# Designing a minibinder against FABP3

The site on FABP3, a fatty acid-binding protein, poses a problem of mixed chemistry. A helical stretch and neighbouring loops expose nonpolar side chains interspersed with lysines, so a binder has to contend with both shape and charge.

Target sequence: MEEFIGKWKSEESEGFEDYLKALGVALPLRKIAAMQNPTVVVKDNEDGTYTVSTITTFKSHTVTFKLDVEQDEDTPDGRKVKTTFTMEDGKLLQHQMLNGEVSSKLVRELVDGKLKITATAGDAIYIRTYTKE

Starting 93-residue minibinder: EEHFELLFSLDDFLQILEEIYEEYKDDFEEFVEQLQELVDIVFDEEKENNPNFTPETERRFEELRRKLKDLAKIGDPEAAKEQFRRYLEEFFQ

Predicted complex (target, then binder):
């Protein structure tokens, strides 16, 4: 977790609109979301929990979590999921469960000092890279 | 002194208007429905997230929605796009 702590500014992305479409997001919201340049902030709350915030000019989304503990999450796109964060091989994984099935899986990893987030929904794959501020 | 201020800009609306037009220009009814959805999404997000959201903001969105119903009578996607551009320009005055 320590290597993820900090403020990360979006650099490049690929596949975001197809990912949102696979999640059932309508075209206007997909386009609105694709226009944003997100900042990701990861905090250690020093009480056994962490916070991941995704911040844009238009909208912000925050999740406070404990590793390996399933919890409720209301996603920015309107899903009500059960979300679990786990650490595997230095990667921060997030599974979002909807109606007993995986709705989306997110993998956060450091690649050459940059944060790379890979998100999947069905066959759609979304990749975004961030640089540390 | 700040009676009307949005997080979502006129340029943001116009960019998305062009994308909706390119995708739906062959289906006028769907084109208009997507414009209605655009306005509804922006309204909901502004209401939730804009600290400067006021009753005036809400009244302006209601007026824009009413004007969108009149677009459905035009029947031509290009003409409706240009008319919606004018509605957006008035909306941001």
């Amino acid at each position: 977790m320590e290597e993820f702590i900090g403020k990360w500014k979006s650099e490049e992305s690929e596949g975001f609109e197809d990912y949102l479409k696979a999640l059932g997001v309508a075209l206007p919201l997909r386009k609105i979301a694709a226009m944003q340049n997100p900042t990701v902030v990861v905090k250690d709350n020093e009480d056994g929990t962490y916070t991941v915030s995704t911040i844009t000019t238009f909208k912000s989304h925050t999740v406070t979590f404990k590793l390996d503990v399933e919890q409720d999450e209301d996603t920015p796109d309107g899903r009500k999921v059960k979300t679990t964060f786990t650490m595997e091989d230095g990667k921060l994984l997030q599974h979002q469960m909807l109606n007993g099935e995986v709705s989306s899986k997110l993998v956060r990893e450091l690649v050459d000092g940059k944060l790379k987030i890979t998100a999947t929904a069905g066959d759609a794959i979304y990749i975004r890279t961030y640089t540390k501020e | 002194e700040e009676h009307f201020e949005l997080l979502f800009s006129l340029d943001d609306f116009l960019q998305i208007l062009e994308e909706i037009y390119e995708e739906y220009k062959d289906d006028f009814e769907e084109f208009v429905e997507q414009l209605q959805e655009l306005v509804d999404i922006v309204f909901d997000e502004e209401k939730e997230n804009n600290p400067n959201f006021t009753p005036e903001t809400e009244r302006r969105f209601e007026e824009l929605r009413r004007k969108l119903k009149d677009l459905a009578k035009i029947g031509d996607p290009e003409a409706a796009k240009e008319q919606f551009r004018r509605y957006l320009e008035e909306f941001f005055q």

All structures and binding changes described here are computational predictions, not experimental observations.

On the target, Leu27, Pro28, Leu29, Lys31, Ile32 and Met35 are helical, while Ala26, Thr57, Phe58 and Lys59 lie in loops. The binder meets them with two helices and the loop preceding helix 1. Each trial alters the incumbent, the best binder so far. Replaced residues are always the binder's, and the residues they touch are the target's.

## The two helices

Trial 1 is I16V, in helix 1, where Ile16 lies against the target's Lys31, Ile32 and Met35. The replacement is predicted to strengthen binding, and the variant becomes the incumbent. Val16 touches only Lys31, but binder Ile20 now reaches Pro28. Removing one methyl group may let the helix settle more comfortably.

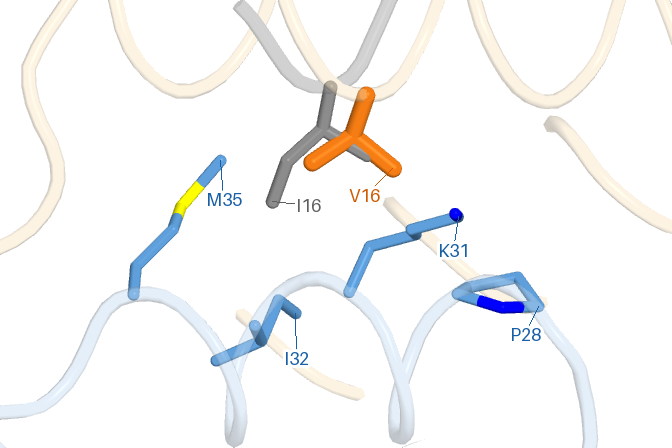
I16V beside target Pro28, Lys31, Ile32 and Met35, with the old side chain gray, the new one orange and target residues blue. These views use one predicted model apiece and draw its polar contacts as dashes; the discussion ignores those that don't recur across predictions.

Trial 2, E45Y, replaces a helix 2 glutamate that rests on Phe58 and Lys59 and forms a salt bridge with the lysine. Predicted binding weakens greatly, so the incumbent stays. Tyr45 lies against Ile32, Met35 and Phe58, without the bridge. Binder Gln15, Ile20 and Glu46 lose contacts, and binder Glu19 approaches the like-charged target Glu17, suggesting that the ring shifts the whole binder.

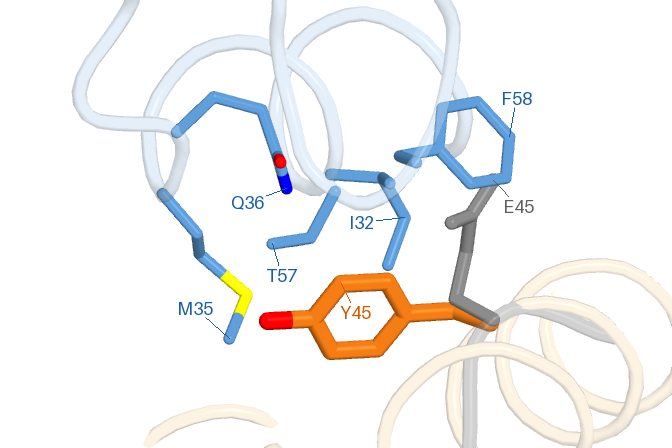
E45Y near target Ile32, Met35, Gln36, Thr57 and Phe58, with the old binder superimposed on the new pose.

In trial 3, Y24W enlarges the helix 1 ring that covers Leu27. This is predicted to weaken binding severely and is dropped. The variant has no reliable placement, so contacts cannot explain the loss; the indole may simply be too large.

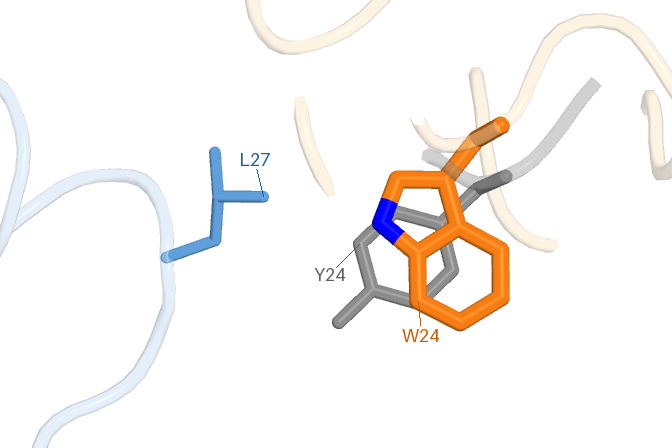
Y24W beside target Leu27.

Trial 4 combines F8V+I20T+E45M. Loop residue Phe8 sits on Ile32 and Phe58, Ile20 in helix 1 meets Pro28, and Glu45 pairs with Lys59. The set is predicted to weaken binding and is set aside. Val8 keeps only Phe58, Thr20 grazes Leu27, and Met45 touches Ile32 and Phe58, while binder Glu19 again nears target Glu17. Lost nonpolar cover and lost charge pairing could both contribute.

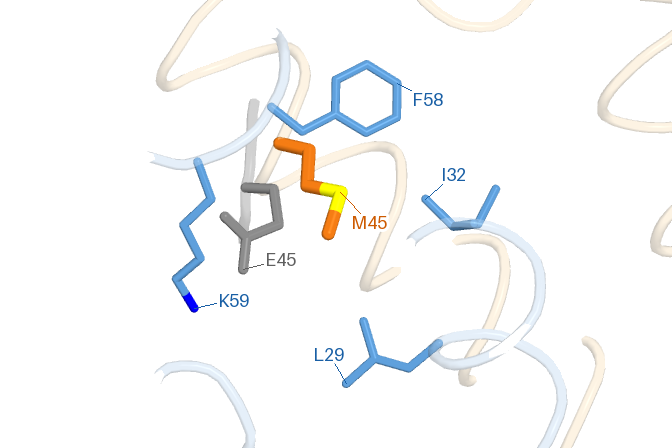
E45M with target Leu29, Ile32, Phe58 and Lys59.

## Around the target's Pro28 and Phe58

Trial 5 makes E37L in helix 2, where the incumbent's glutamate only brushes Ala26. Binding is predicted to strengthen, and Leu37 is carried forward. It rests on Pro28, whose hydrocarbon ring probably suits an aliphatic neighbour better than a carboxylate, which is costly to strip of water.

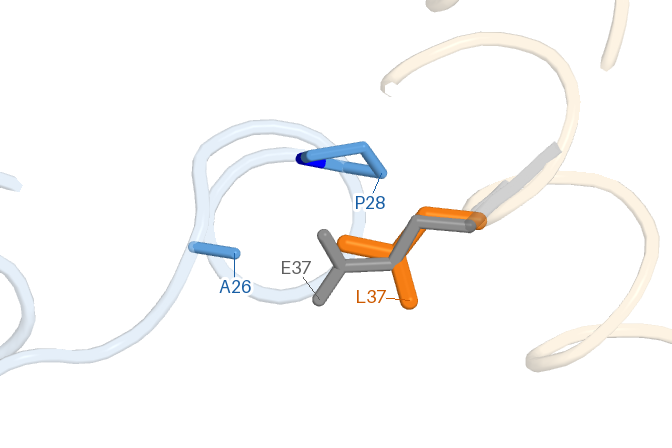
E37L next to target Ala26 and Pro28.

Trial 6, F8Y, adds a hydroxyl to the loop ring that now contacts Ile32, Met35 and Phe58. Predicted binding is essentially unchanged, and Phe8 stays. Tyr8 gives up Phe58 but hydrogen-bonds to Gln36. Binder Ile41 gains Phe58 and binder Asn49 bonds to the Thr57 backbone, while binder Leu7 leaves Phe58 and Glu45 loses its salt bridge. Gains and losses appear to cancel.

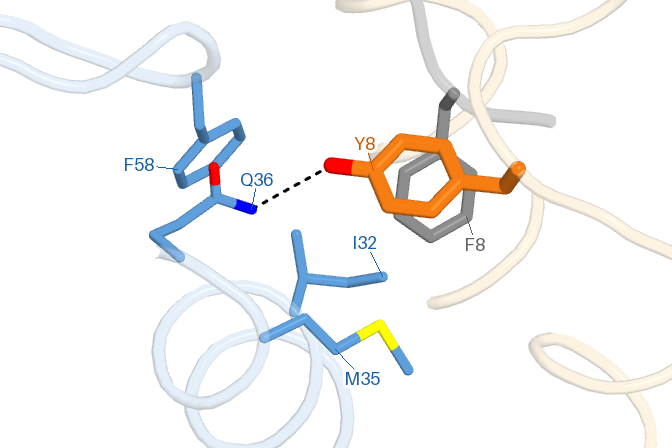
F8Y among target Ile32, Met35, Gln36 and Phe58.

Trial 7 is L37F, at the leucine covering Pro28. The prediction is weaker binding, so leucine remains. Phe37 touches Ala26 as well as Pro28, and the contacts alone do not explain the result. A rigid ring may fit here less well than a branched chain.

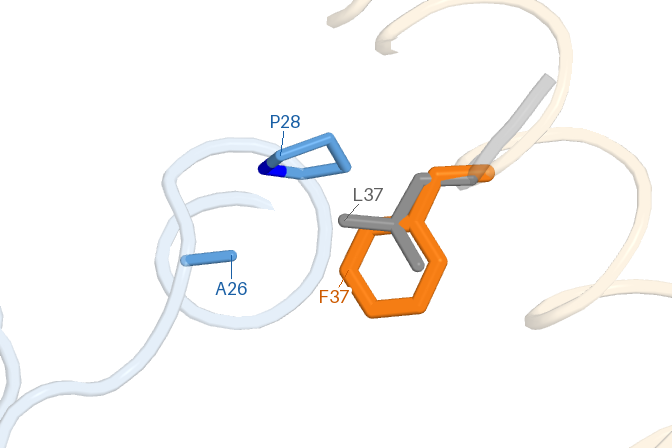
L37F against target Ala26 and Pro28.

## The polar rim and adjoining nonpolar contacts

Trial 8 shortens three acidic residues with D12S+E19D+E46D. In helix 1, Asp12 touches Met35 and Glu19 forms a salt bridge with Lys31; in helix 2, Glu46 skims Phe58. Binding is predicted to stay about level, and the incumbent holds. Ser12 keeps Met35, Asp19 touches Lys31 without bridging, and Asp46 has no lasting contact. Binder Val16 gains Met35, which may offset the losses.

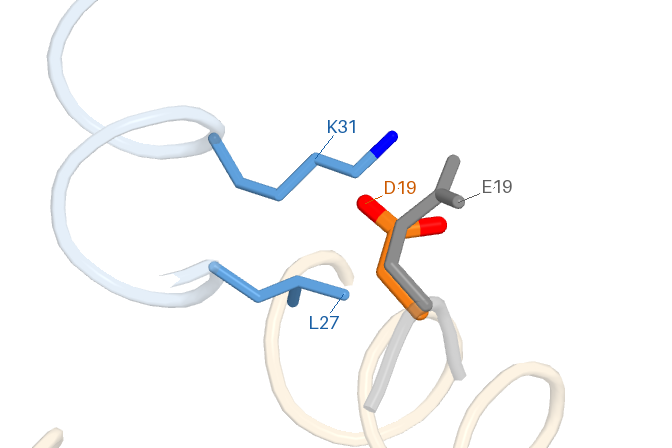
E19D near target Leu27 and Lys31.

Trial 9, D12E+L37I, alters the residues touching Met35 and Pro28, respectively. No appreciable change in binding is predicted, and neither replacement is kept. Both new side chains retain those partners, as is plausible for a longer acid and an isomer of leucine.

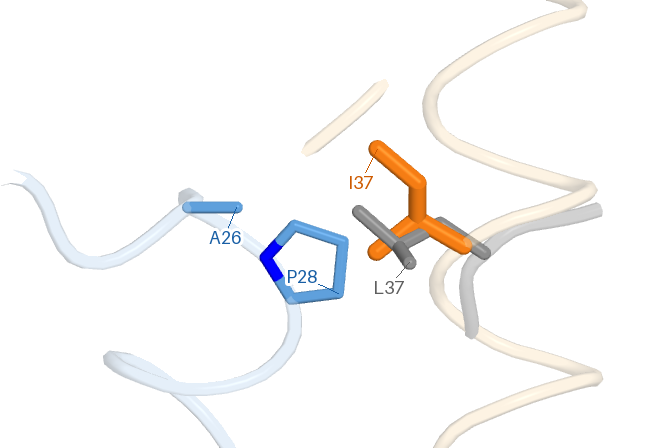
L37I beside target Ala26 and Pro28.

In trial 10, L7D+L38V changes the loop leucine on Phe58 and the helix 2 leucine on Pro28. The pair is predicted to weaken binding sharply and is discarded. No dependable bound arrangement emerges. A charge against an aromatic face could be responsible, as could a shorter side chain that favors helices less.

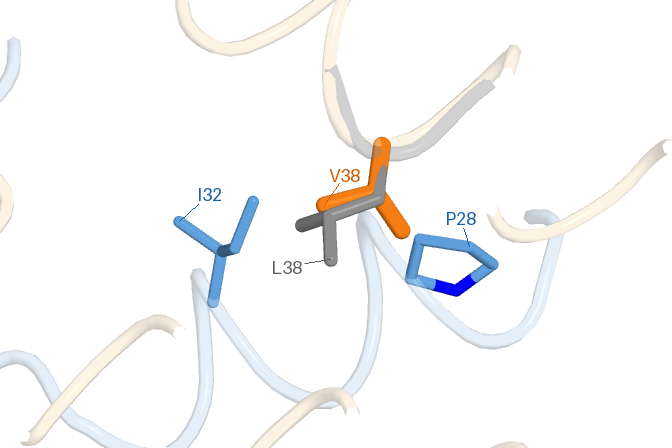
L38V near target Pro28 and Ile32, with the variant superimposed on the earlier design's pose.

Trial 11 is F8Y+I20H+N49S. Phe8 contacts Ile32, Met35 and Phe58, Ile20 meets Pro28, and Asn49 in helix 2 hydrogen-bonds to the Phe58 backbone. Predicted binding is far weaker, leaving the incumbent in place. The variant's position on the target is uncertain. Since F8Y alone is neutral, suspicion falls on the polar histidine, the shorter serine or the combination.

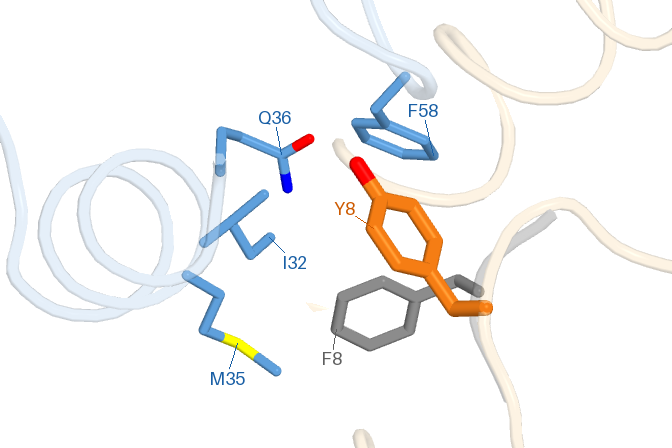
F8Y with target Ile32, Met35, Gln36 and Phe58, the variant overlaid on the earlier design's pose.

Trial 12 brings E23D+L37V+E45F, affecting the helix 1 contact with Leu27, the cover on Pro28, and the contacts with Phe58 and Lys59. These replacements are predicted to weaken binding greatly, and none is retained. Asp23 and Val37 keep their partners, but Phe45 lies on Thr57 and Phe58, away from Lys59. Binder Leu7 loses Phe58, and binder Glu19 nears target Glu17. The resemblance to E45Y implicates the ring, although this trial does not isolate it.

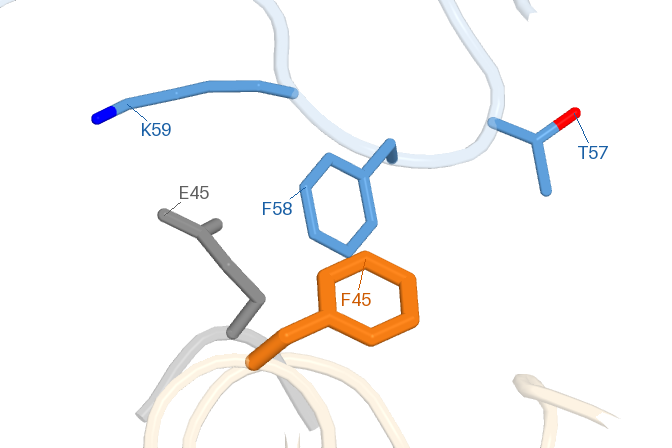
E45F with target Thr57, Phe58 and Lys59.

Trial 13 combines E1S+D12Q+Q34N. Terminal Glu1 has no stable target contact, Asp12 touches Met35, and Gln34 in helix 2 touches Pro28. Together they are predicted to strengthen binding, giving a new incumbent. Ser1 stays clear of the target and the other two keep their partners, so contacts offer no explanation. Removing two negative charges from an acidic binder might help.

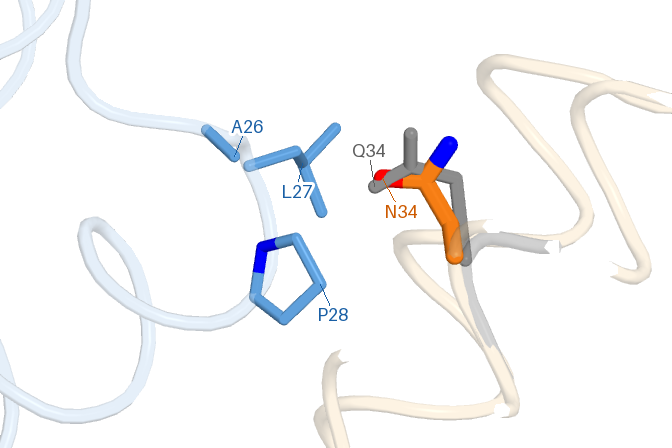
Q34N beside target Ala26, Leu27 and Pro28.

## Opposite the target's lysines and Phe58

Trial 14, E19L, replaces the glutamate that lies along Lys31 and pairs with its charge. Binding is predicted to weaken, so Glu19 stays. Leu19 still touches the lysine but cannot bridge to it. Binder Phe8 also loses Met35, Val16 loses Pro28, and Ile41 loses Ile32. Because Asp19 is tolerated in trial 8 without a bridge, nearby negative charge may matter more than exact pairing.

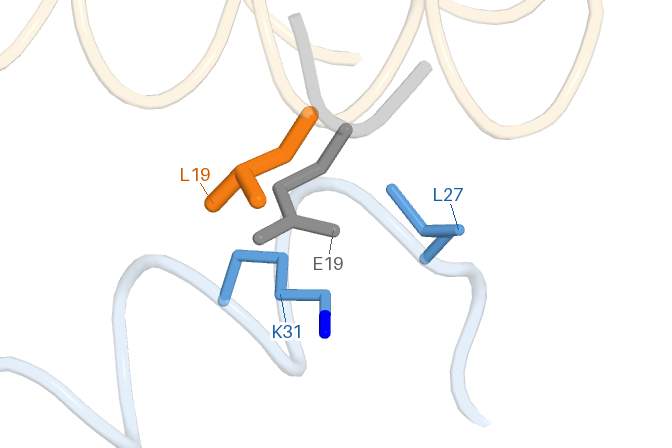
E19L near target Leu27 and Lys31.

Trial 15 is L38M+E45L, at the leucine on Pro28 and the glutamate on Phe58 and Lys59. Predicted binding hardly moves, and the incumbent is retained. Met38 keeps Pro28, Leu45 touches only Phe58, and binder Glu46 loses Phe58. The Lys59 bridge thus seems dispensable in this combination, hinting that side-chain shape contributes to the earlier losses at position 45.

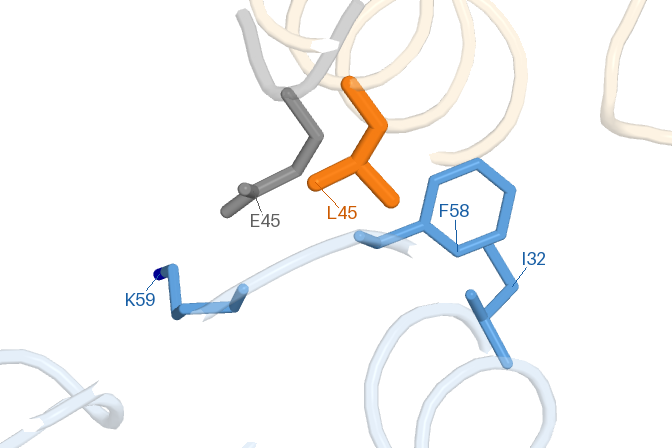
E45L among target Ile32, Phe58 and Lys59.

Trial 16 makes F8L+E46N, where Phe8 touches Ile32, Met35 and Phe58, and Glu46 rests on Phe58. The pair is predicted to strengthen binding and is adopted. Leu8 keeps Ile32 and Phe58, while Asn46 makes no persistent contact. Binder Ile41 moves from Pro28 and Ile32 to Phe58, and binder Asn49 loses its backbone hydrogen bond. Better nesting around Phe58 or the removal of another charge could explain the gain; neither replacement is tested alone.

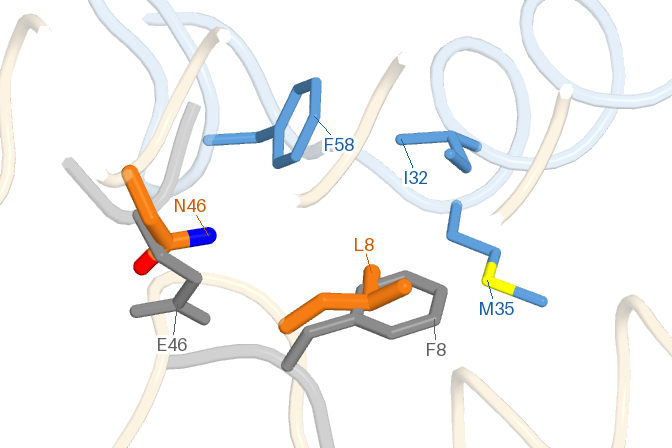
F8L+E46N with target Ile32, Met35 and Phe58.

## The interface as a whole

The best design carries E1S+F8L+D12Q+I16V+Q34N+L37L's parent change, E37L, and E46N. It is predicted to bind far more strongly than the starting binder, and its interface is modelled with confidence.

Final sequence: SEHFELLLSLDQFLQVLEEIYEEYKDDFEEFVENLQLLVDIVFDENKENNPNFTPETERRFEELRRKLKDLAKIGDPEAAKEQFRRYLEEFFQ

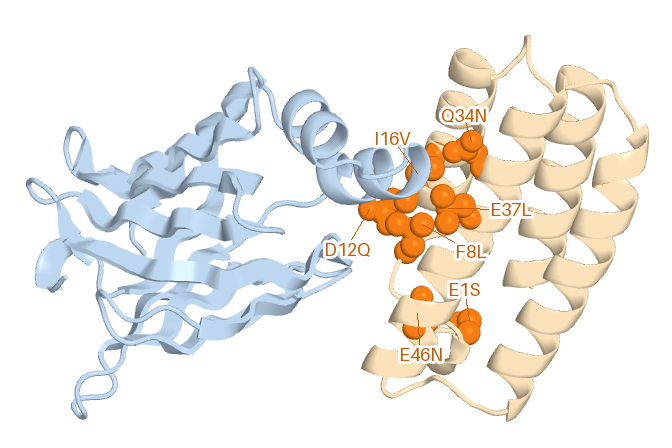
The final complex, with the target pale blue, the binder pale orange and side chains that differ from the start as orange spheres.

The predictions favor moderately sized aliphatic side chains over the target's exposed nonpolar residues. Binder Val16, Ile20, Leu37 and Leu38 surround Pro28, while Leu7, Leu8 and Ile41 gather on Phe58 and between them also cover Ile32 and Leu29. Binder Tyr24 shields Leu27.

At the rim, they favor an acid at binder position 19 facing Lys31. Glu45 suits Lys59, though leucine is tolerated there alongside Met38. Neutral polar residues at binder positions 12, 34 and 46 are favored, on the evidence of combined replacements only.

The predictions argue against tryptophan at binder position 24, aromatic rings at 37 and 45, and leucine at 19. Less certainly, they disfavor polar or charged residues at 7 and 20. Throughout, fit appears to count for more than the number of target residues a side chain reaches.